# Tuning a nanobody against PqqD

The starting design was a 112-residue nanobody (VHH) set against the pyrroloquinoline quinone biosynthesis peptide chaperone PqqD from Acidobacteriota.

Target sequence: MVRARVAELTDASVPKFAAGCRWGGPTEAPVVLFPEGAIRVEGTGRVILELCDGHFSLAEIVQKLETQFILAPKGKISADVRTFLEQLHAKRIVDY

Starting nanobody: EVQLVESGGGLVQAGGSLRLSCVASGISIRGHVLAWYRQPPGNERDWVATIDDEGTMYADSVKGRFTVSRDNAKNTLYLQMNSLEPEDTATYYCWDVPRDIWGQGTLVTVSS

This is the structural model for those sequences.
Amino acid sequence: MVRARVAELTDASVPKFAAGCRWGGPTEAPVVLFPEGAIRVEGTGRVILELCDGHFSLAEIVQKLETQFILAPKGKISADVRTFLEQLHAKRIVDY
Amino acid sequence: EVQLVESGGGLVQAGGSLRLSCVASGISIRGHVLAWYRQPPGNERDWVATIDDEGTMYADSVKGRFTVSRDNAKNTLYLQMNSLEPEDTATYYCWDVPRDIWGQGTLVTVSS
């Protein structure tokens, strides 16, 4: 169920860059450009956003990261990914 | 010491033009994402324009009136501002986005 303009992020959501957003900058210092500015993206945030191409559900993204970060506490990856995507959605960088 | 220094601000009448410069020292701007932001009096800092090797982006409020460009040889970012309006009054800042370095700002005042 989708609420008004604030889409809820669920395990079935398929996040992707919003219209007008793209990668920029040098490979070793990537930046996301969007109609309201630019942000620096590094580390885990970069890995998450590289999976936000419209082909993976949130559940699939979390599963992929859990296989990569096997020592993370149970539930932490899911919580961190949700928080990160909700923040970027509020900035209109990510749709889901 | 790494610095970005803006210049070219001043008082101009509505309809006029100004060209702002942002000179980098201690760092090369080549290949970087560079941006202009502005802070109107008593307000938050607003995005104006961004430039990288792939192209430029502009806020809707300045599109068609402002042009961002750069000269890598002079290590300088520019903002050409045409058809200025009183609402363009602000302190203008340049930002080297990957390095998270801001200049000190240059004041632009547009009188009606």
């Amino acid at each position: 169920m989708v609420r008004a303009r604030v889409a809820e992020l669920t395990d079935a959501s398929v996040p992707k860059f919003a219209a007008g957003c793209r990668w920029g900058g040098p490979t070793e210092a990537p930046v996301v450009l969007f109609p309201e500015g630019a942000i620096r993206v590094e580390g885990t945030g970069r890995v998450i956003l590289e999976l936000c191409d419209g082909h993976f559900s949130l559940a699939e993204i979390v599963q992929k990261l859990e296989t990569q970060f096997i020592l993370a506490p149970k539930g932490k990856i899911s919580a961190d990914v949700r928080t990160f995507l909700e923040q970027l959605h509020a900035k209109r960088i990510v749709d889901y | 010491e790494v610095q970005l220094v803006e210049s070219g601000g001043g008082l101009v009448q509505a309809g006029g033009s100004l060209r702002l410069s942002c000179v980098a020292s201690g760092i090369s701007i080549r290949g970087h994402v560079l941006a202009w932001y502005r802070q109107p009096p008593g307000n938050e800092r607003d995005w104006v324009a961004t430039i990288d090797d792939e192209g430029t982006m502009y806020a809707d409020s300045v599109k068609g009136r402002f042009t961002v460009s750069r000269d890598n040889a002079k290590n300088t970012l520019y903002l050409q501002m045409n058809s200025l309006e009183p609402e363009d009054t602000a302190t203008y800042y340049c930002w080297d986005v990957p390095r998270d370095i801001w200049g000190q700002g240059t004041l632009v005042t547009v009188s009606s």

Numbering is sequential along each chain, with no antibody scheme applied. The structures and the binding changes all came from a prediction model, and none was measured.

The nanobody sat across a set of target strands and their connecting loops. Its V33 (CDR1), T50 and M57 (CDR2) gathered around the target's L33, while W95, V97 and P98 (CDR3) covered the target's V31 and A38. Framework W47 lay against the target's P35, E36 and G37. Two salt bridges joined binder D52 to target R22 and binder D100 to target R40.

All substitutions below are in the nanobody, and "the parent" means the best design up to that point.

## 1. V33->I and M57->T

With V33->I in CDR1 and M57->T in CDR2, the design was much less likely to bind, by the model. It could not be placed reliably. V33 had rested against the target's G24, V31 and L33, and M57 against its L33 and F34. Isoleucine may have crowded the first site, or threonine fallen short of the second.

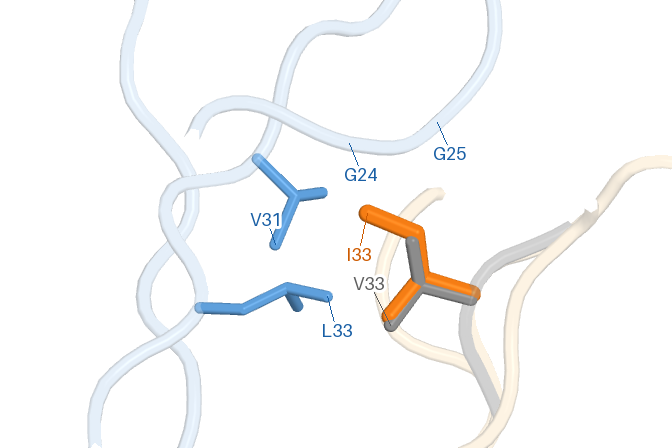
V33->I laid onto the parent's pose, with the old side chain gray, the new one orange and target G24, G25, V31 and L33 blue. The close-ups each come from a single predicted structure, whose polar contacts are dashed; the text goes by what most predictions agree on, which may be fewer bonds.

## 2. G31->S and D52->S

Serines at both sites, G31->S in CDR1 and D52->S in CDR2, gave much weaker predicted binding and no dependable pose. G31 had only grazed the target's G25 and P26. D52 had paired with target R22, so losing its charge was a plausible cause.

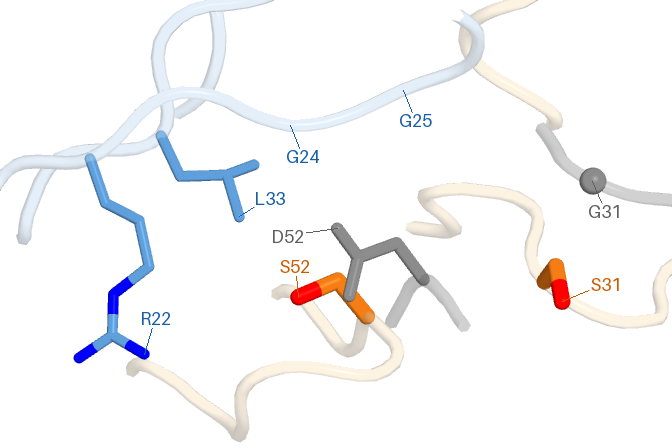
D52->S and G31->S with target R22, G24, G25 and L33.

## 3. V33->A, P98->T and D100->N

This design combined V33->A with the CDR3 substitutions P98->T and D100->N, and was predicted to bind more tightly. It became the parent.

A33 touched the target more lightly than valine had. P98 had leaned on target V31, whereas T98 met target P26 and made a backbone hydrogen bond to target R40. N100 stayed against that arginine without the salt bridge, and binder H32 also reached P26. Replacing proline frees a backbone NH and relaxes a loop, which may have helped, though the substitutions' contributions could not be separated.

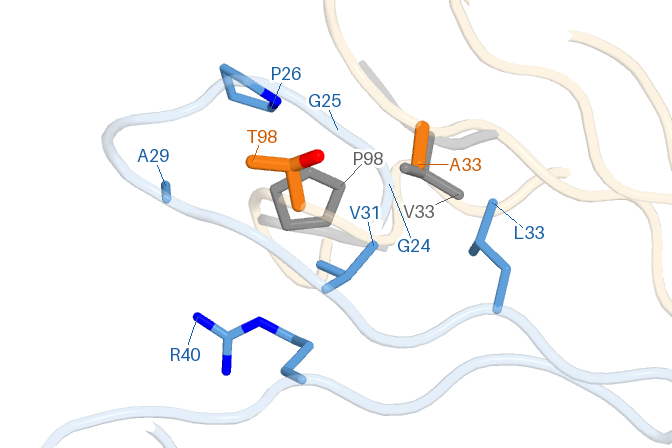
P98->T and V33->A with target G24, G25, P26, A29, V31, L33 and R40.

## 4. G31->F and D52->F

The model rated the G31->F and D52->F design far less likely to bind. No convincing complex emerged. In the parent, D52 both paired with target R22 and hydrogen-bonded to the target's G25 backbone. A phenylalanine side chain can do neither, and a second ring at the lightly touching position 31 may have added crowding.

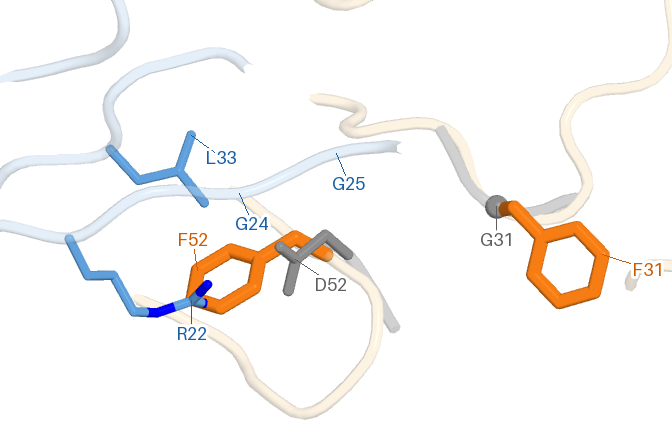
D52->F and G31->F laid onto the parent's pose, with target R22, G24, G25 and L33.

## 5. G55->Y and V97->I

G55->Y in CDR2 and V97->I in CDR3 sharply weakened predicted binding and left the pose uncertain. G55 had brushed target R22. V97 had fitted against the target's V31 and A38 while its backbone hydrogen-bonded to R40. An extra carbon there might have disturbed that bond, or the CDR2 turn might have needed glycine's flexibility.

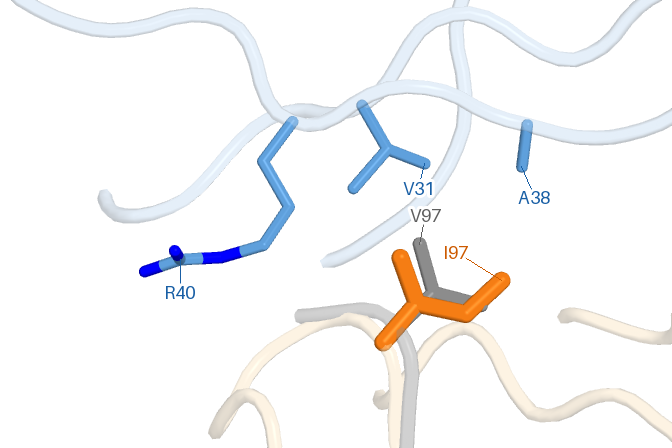
V97->I with target V31, A38 and R40.

## 6. I29->L and E54->R

Pairing I29->L in CDR1 with E54->R in CDR2 made the design more likely to bind, by the model, and both were carried forward.

Neither residue at position 29 held steady contact with the target. E54 had formed a salt bridge with target R22, and R54 now lay against that arginine despite their shared charge. Binder H32 lost its contact with target P26. Arginines can stack through their flat guanidinium groups, and the nearby binder D52 might have offset the repulsion, but the contacts did not clearly explain the gain.

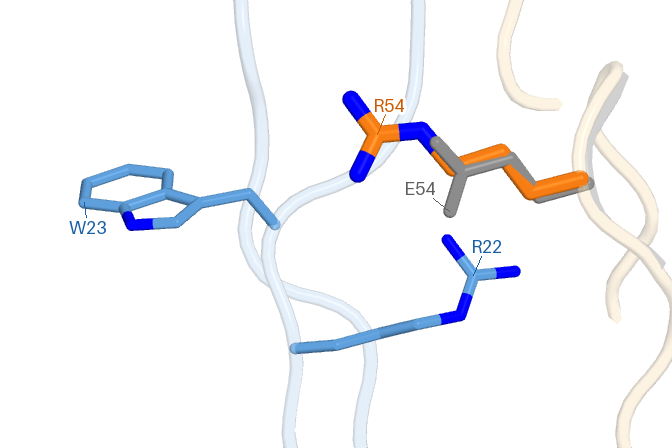
E54->R with target R22 and W23.

## 7. R54->G, M57->N and T98->N

The design carrying R54->G, M57->N and T98->N was predicted to bind much more weakly. G54 hardly reached target R22. Where M57 had covered the target's R22, L33 and F34, N57 only skimmed R22, F34 and P35.

N98 added hydrogen bonds to the backbone of target G24 and A29, and binder H32 regained P26, but binder Y37 and W95 both lost their hold on target A38. The new polar contacts apparently could not make up for the lost packing.

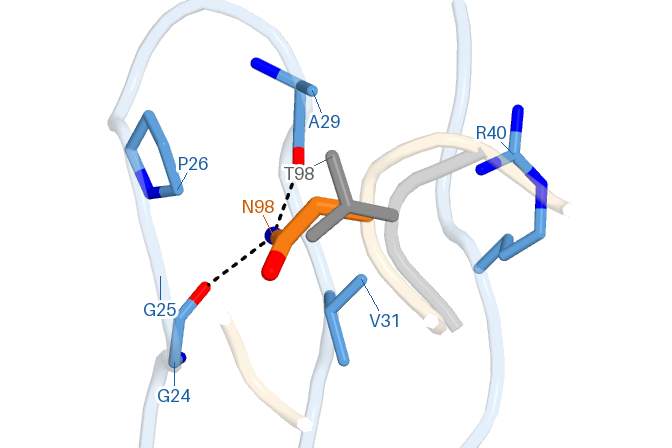
T98->N with target G24, G25, P26, A29, V31 and R40.

## 8. T50->P and G55->V

Two CDR2 substitutions, T50->P and G55->V, left the design far less likely to bind, by the model. Its placement was unreliable. T50 had sat against target L33, and G55 at the edge of target R22. Proline can disrupt a strand and valine is poorly suited to tight turns, so either may have distorted CDR2.

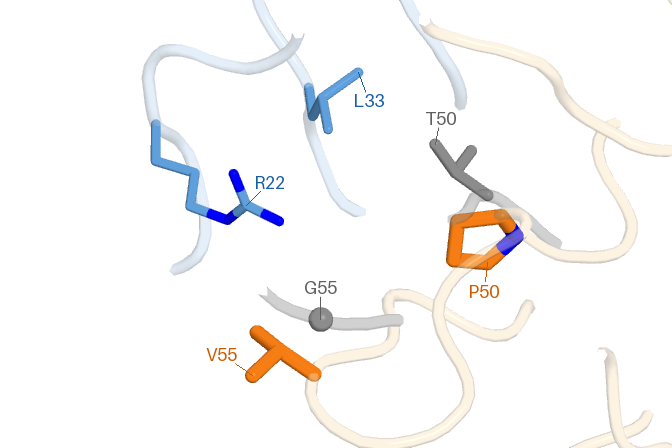
G55->V and T50->P laid onto the parent's pose, with target R22 and L33.

## 9. G31->N and R99->V

With G31->N in CDR1 and R99->V in CDR3, predicted binding tightened, and this design became the parent. Position 31 still grazed the target's G25 and P26, and position 99 its R40, so the contacts offered no explanation. Removing a positive charge near R40 was one possibility, and a change in loop shape another.

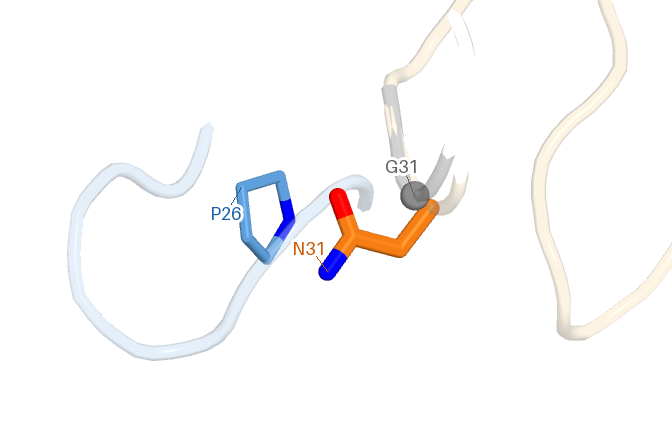
G31->N with target P26.

## 10. R54->G and M57->K

Predicted binding became far weaker with R54->G and M57->K, and the model settled on no clear pose. In this parent, R54 lay along target R22 and hydrogen-bonded to the target's W23 backbone. Glycine removed that side chain, while lysine brought a charge to where M57 had met the target's hydrophobic L33 and F34. Either could have been costly.

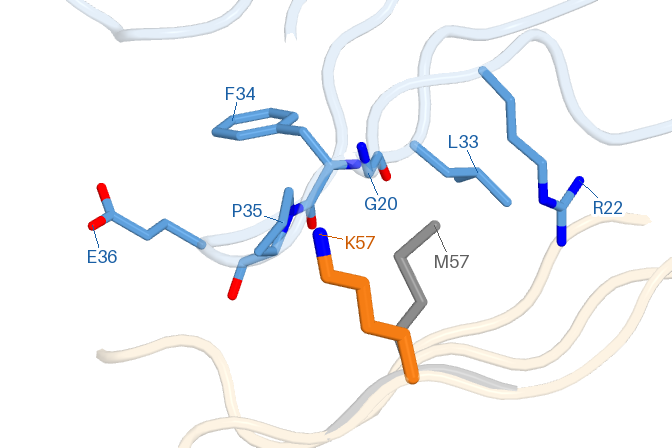
M57->K laid onto the parent's pose, with target G20, R22, L33, F34, P35 and E36.

## 11. V99->R and N100->G

V99->R together with N100->G made binding much less likely, by the model. R99 touched target R40 as faintly as valine had, but G100 gave up most of asparagine's contact with it, and binder W95 lost R40 too. The arginine seemed to benefit from neutral side chains around it.

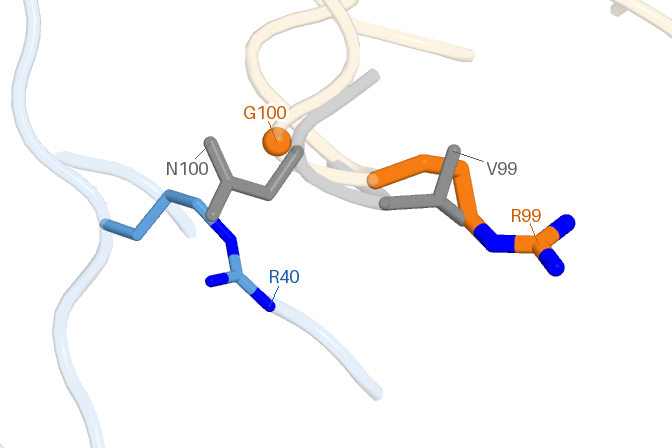
N100->G and V99->R with target R40.

## 12. N31->G and A33->V

Restoring two starting residues, N31->G and A33->V, gave a design predicted to bind more weakly. Position 31 kept its faint contacts, and V33 again pressed against the target's G24, V31 and L33. However, binder D52 lost its hydrogen bond to target G25 and its contact with L33, and binder W95 lost target A38. Valine may have gained local contact by holding its neighbors away.

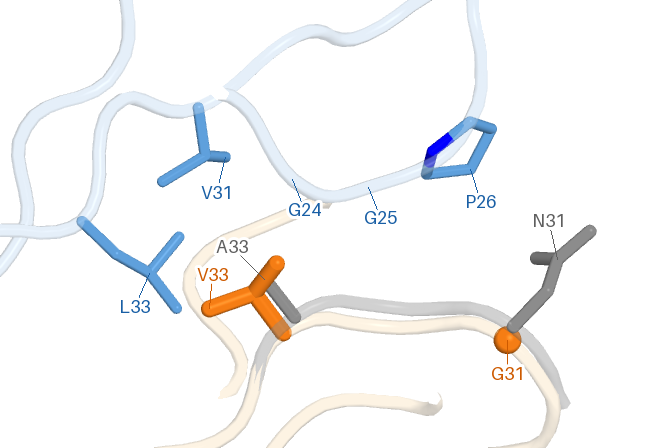
A33->V and N31->G with target G24, G25, P26, V31 and L33.

## 13. A33->K, Y58->N and T98->L

The combination of A33->K, Y58->N in CDR2 and T98->L was far less likely to bind, by the model. It yielded no trustworthy pose. Lysine put a long, charged side chain where alanine had sat near the target's V31 and L33, probably a poor match. Y58 had only brushed target P35, and leucine added bulk where T98 had met target P26.

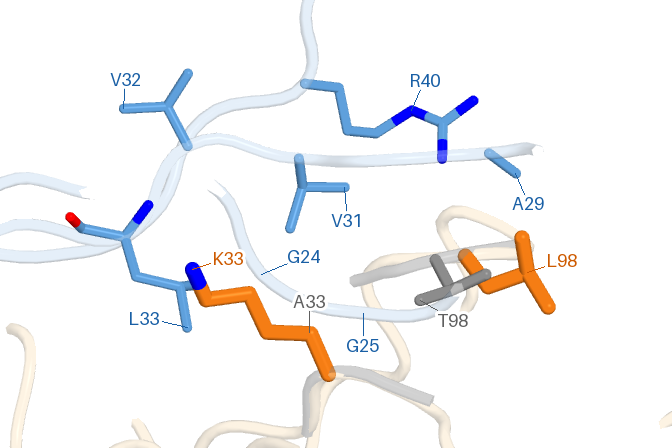
T98->L and A33->K laid onto the parent's pose, with target G24, G25, A29, V31, V32, L33 and R40.

## 14. T98->N and V99->R

The neighboring substitutions T98->N and V99->R weakened predicted binding. N98 kept threonine's contacts with the target's P26 and R40 and added a hydrogen bond to its A29 backbone. R99 had no steady contact, and binder W95 lost target R40, as in design 11. That repetition cast suspicion on R99, without isolating it.

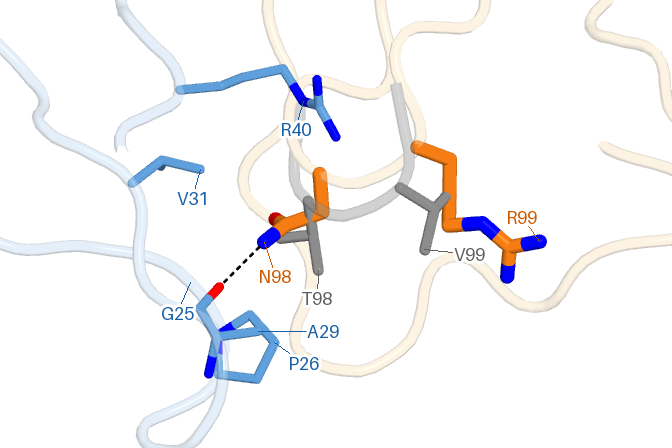
T98->N and V99->R with target G25, P26, A29, V31 and R40.

## 15. T50->W and T98->W

Introducing T50->W and T98->W led to much weaker predicted binding. The complex could not be modelled with confidence. The threonines had fitted against the target's L33 and P26, respectively, and one or both sites probably lacked room for an indole ring.

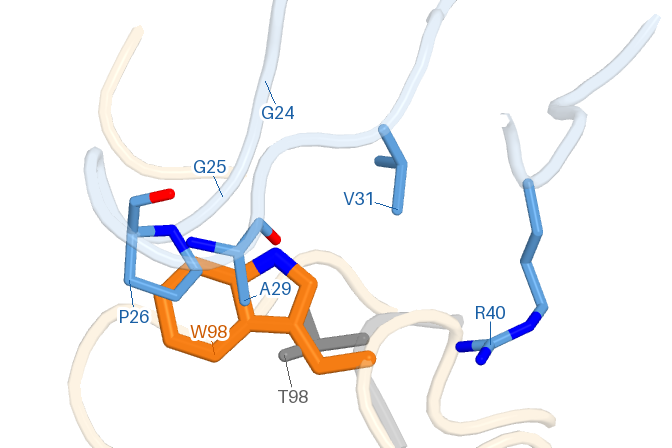
T98->W laid onto the parent's pose, with target G24, G25, P26, A29, V31 and R40.

## 16. D52->H, G55->E and T98->F

By the model, D52->H, G55->E and T98->F made the design much less likely to bind. Its position on the target was unresolved. Histidine could not reproduce D52's salt bridge to target R22, and a glutamate at nearby position 55 did not rescue the design. Phenylalanine may also have been too large beside target P26.

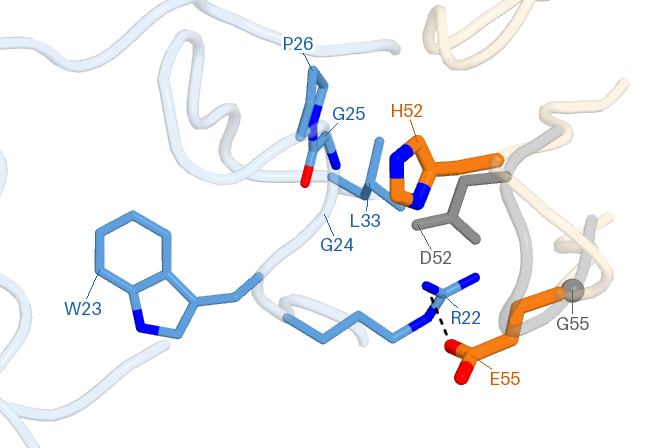
D52->H and G55->E with target R22, W23, G24, G25, P26 and L33.

## 17. N31->K and T98->Y

With N31->K and T98->Y, the design was predicted to bind far more weakly and had no reliable pose. Both original residues had bordered target P26, N31 lightly and T98 closely. Larger side chains may have crowded that loop, consistent with the other bulky replacements at 98.

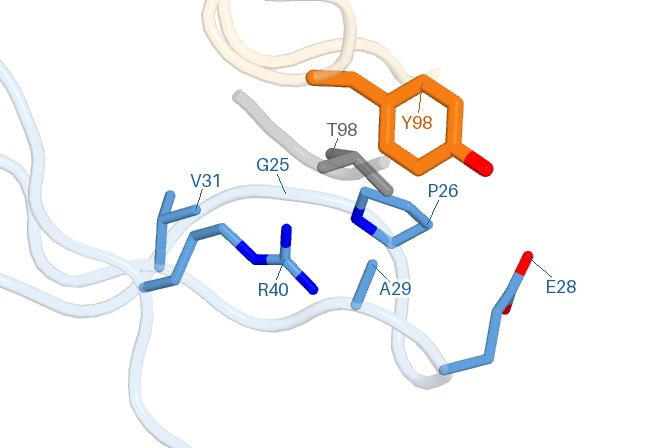
T98->Y with target G25, P26, E28, A29, V31 and R40.

## What this target wants from a binder

Design 9 was the best overall, with a confidently modelled interface and much tighter predicted binding than the start. It carried I29->L, G31->N, V33->A, E54->R, P98->T, R99->V and D100->N.

Final nanobody: EVQLVESGGGLVQAGGSLRLSCVASGISLRNHALAWYRQPPGNERDWVATIDDRGTMYADSVKGRFTVSRDNAKNTLYLQMNSLEPEDTATYYCWDVTVNIWGQGTLVTVSS

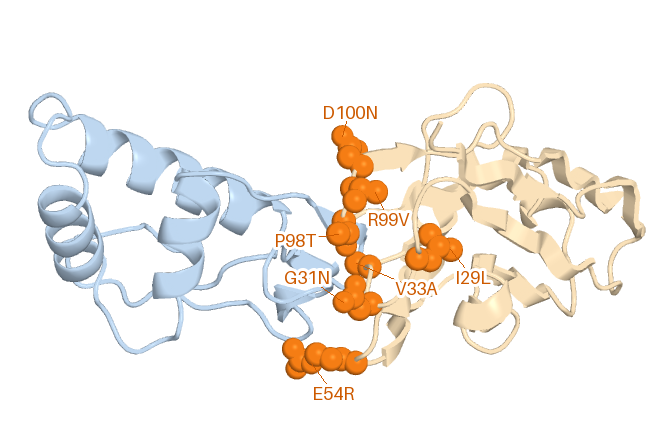
The whole final complex, with the target pale blue, the nanobody pale orange and side chains that differ from the start as orange spheres.

Substitutions always came in groups, so the preferences at individual positions are inferences. Around target R22, the predictions favored binder D52 for its salt bridge and its hydrogen bond to target G25, with R54 lying along R22 and reaching the W23 backbone. Glycine at 55 was preferred to every alternative tried.

Over the target's V31, L33 and F34, they favored a small A33, a compact T50 and a flexible, hydrophobic M57. The binder's W47 covered target P35 to G37 and its Y37 hydrogen-bonded to the A38 backbone, though neither was varied.

Near target R40, they favored a neutral stretch of CDR3: W95 and N100 against the arginine, V97 and T98 making backbone hydrogen bonds to it, and V99 alongside. The starting salt bridge there was dispensable.

The predictions argued against replacing D52 or G55, enlarging positions 33, 50 or 98, putting polar residues at 57, and restoring arginine at 99. Extra local contacts were also a poor guide when neighboring residues lost theirs.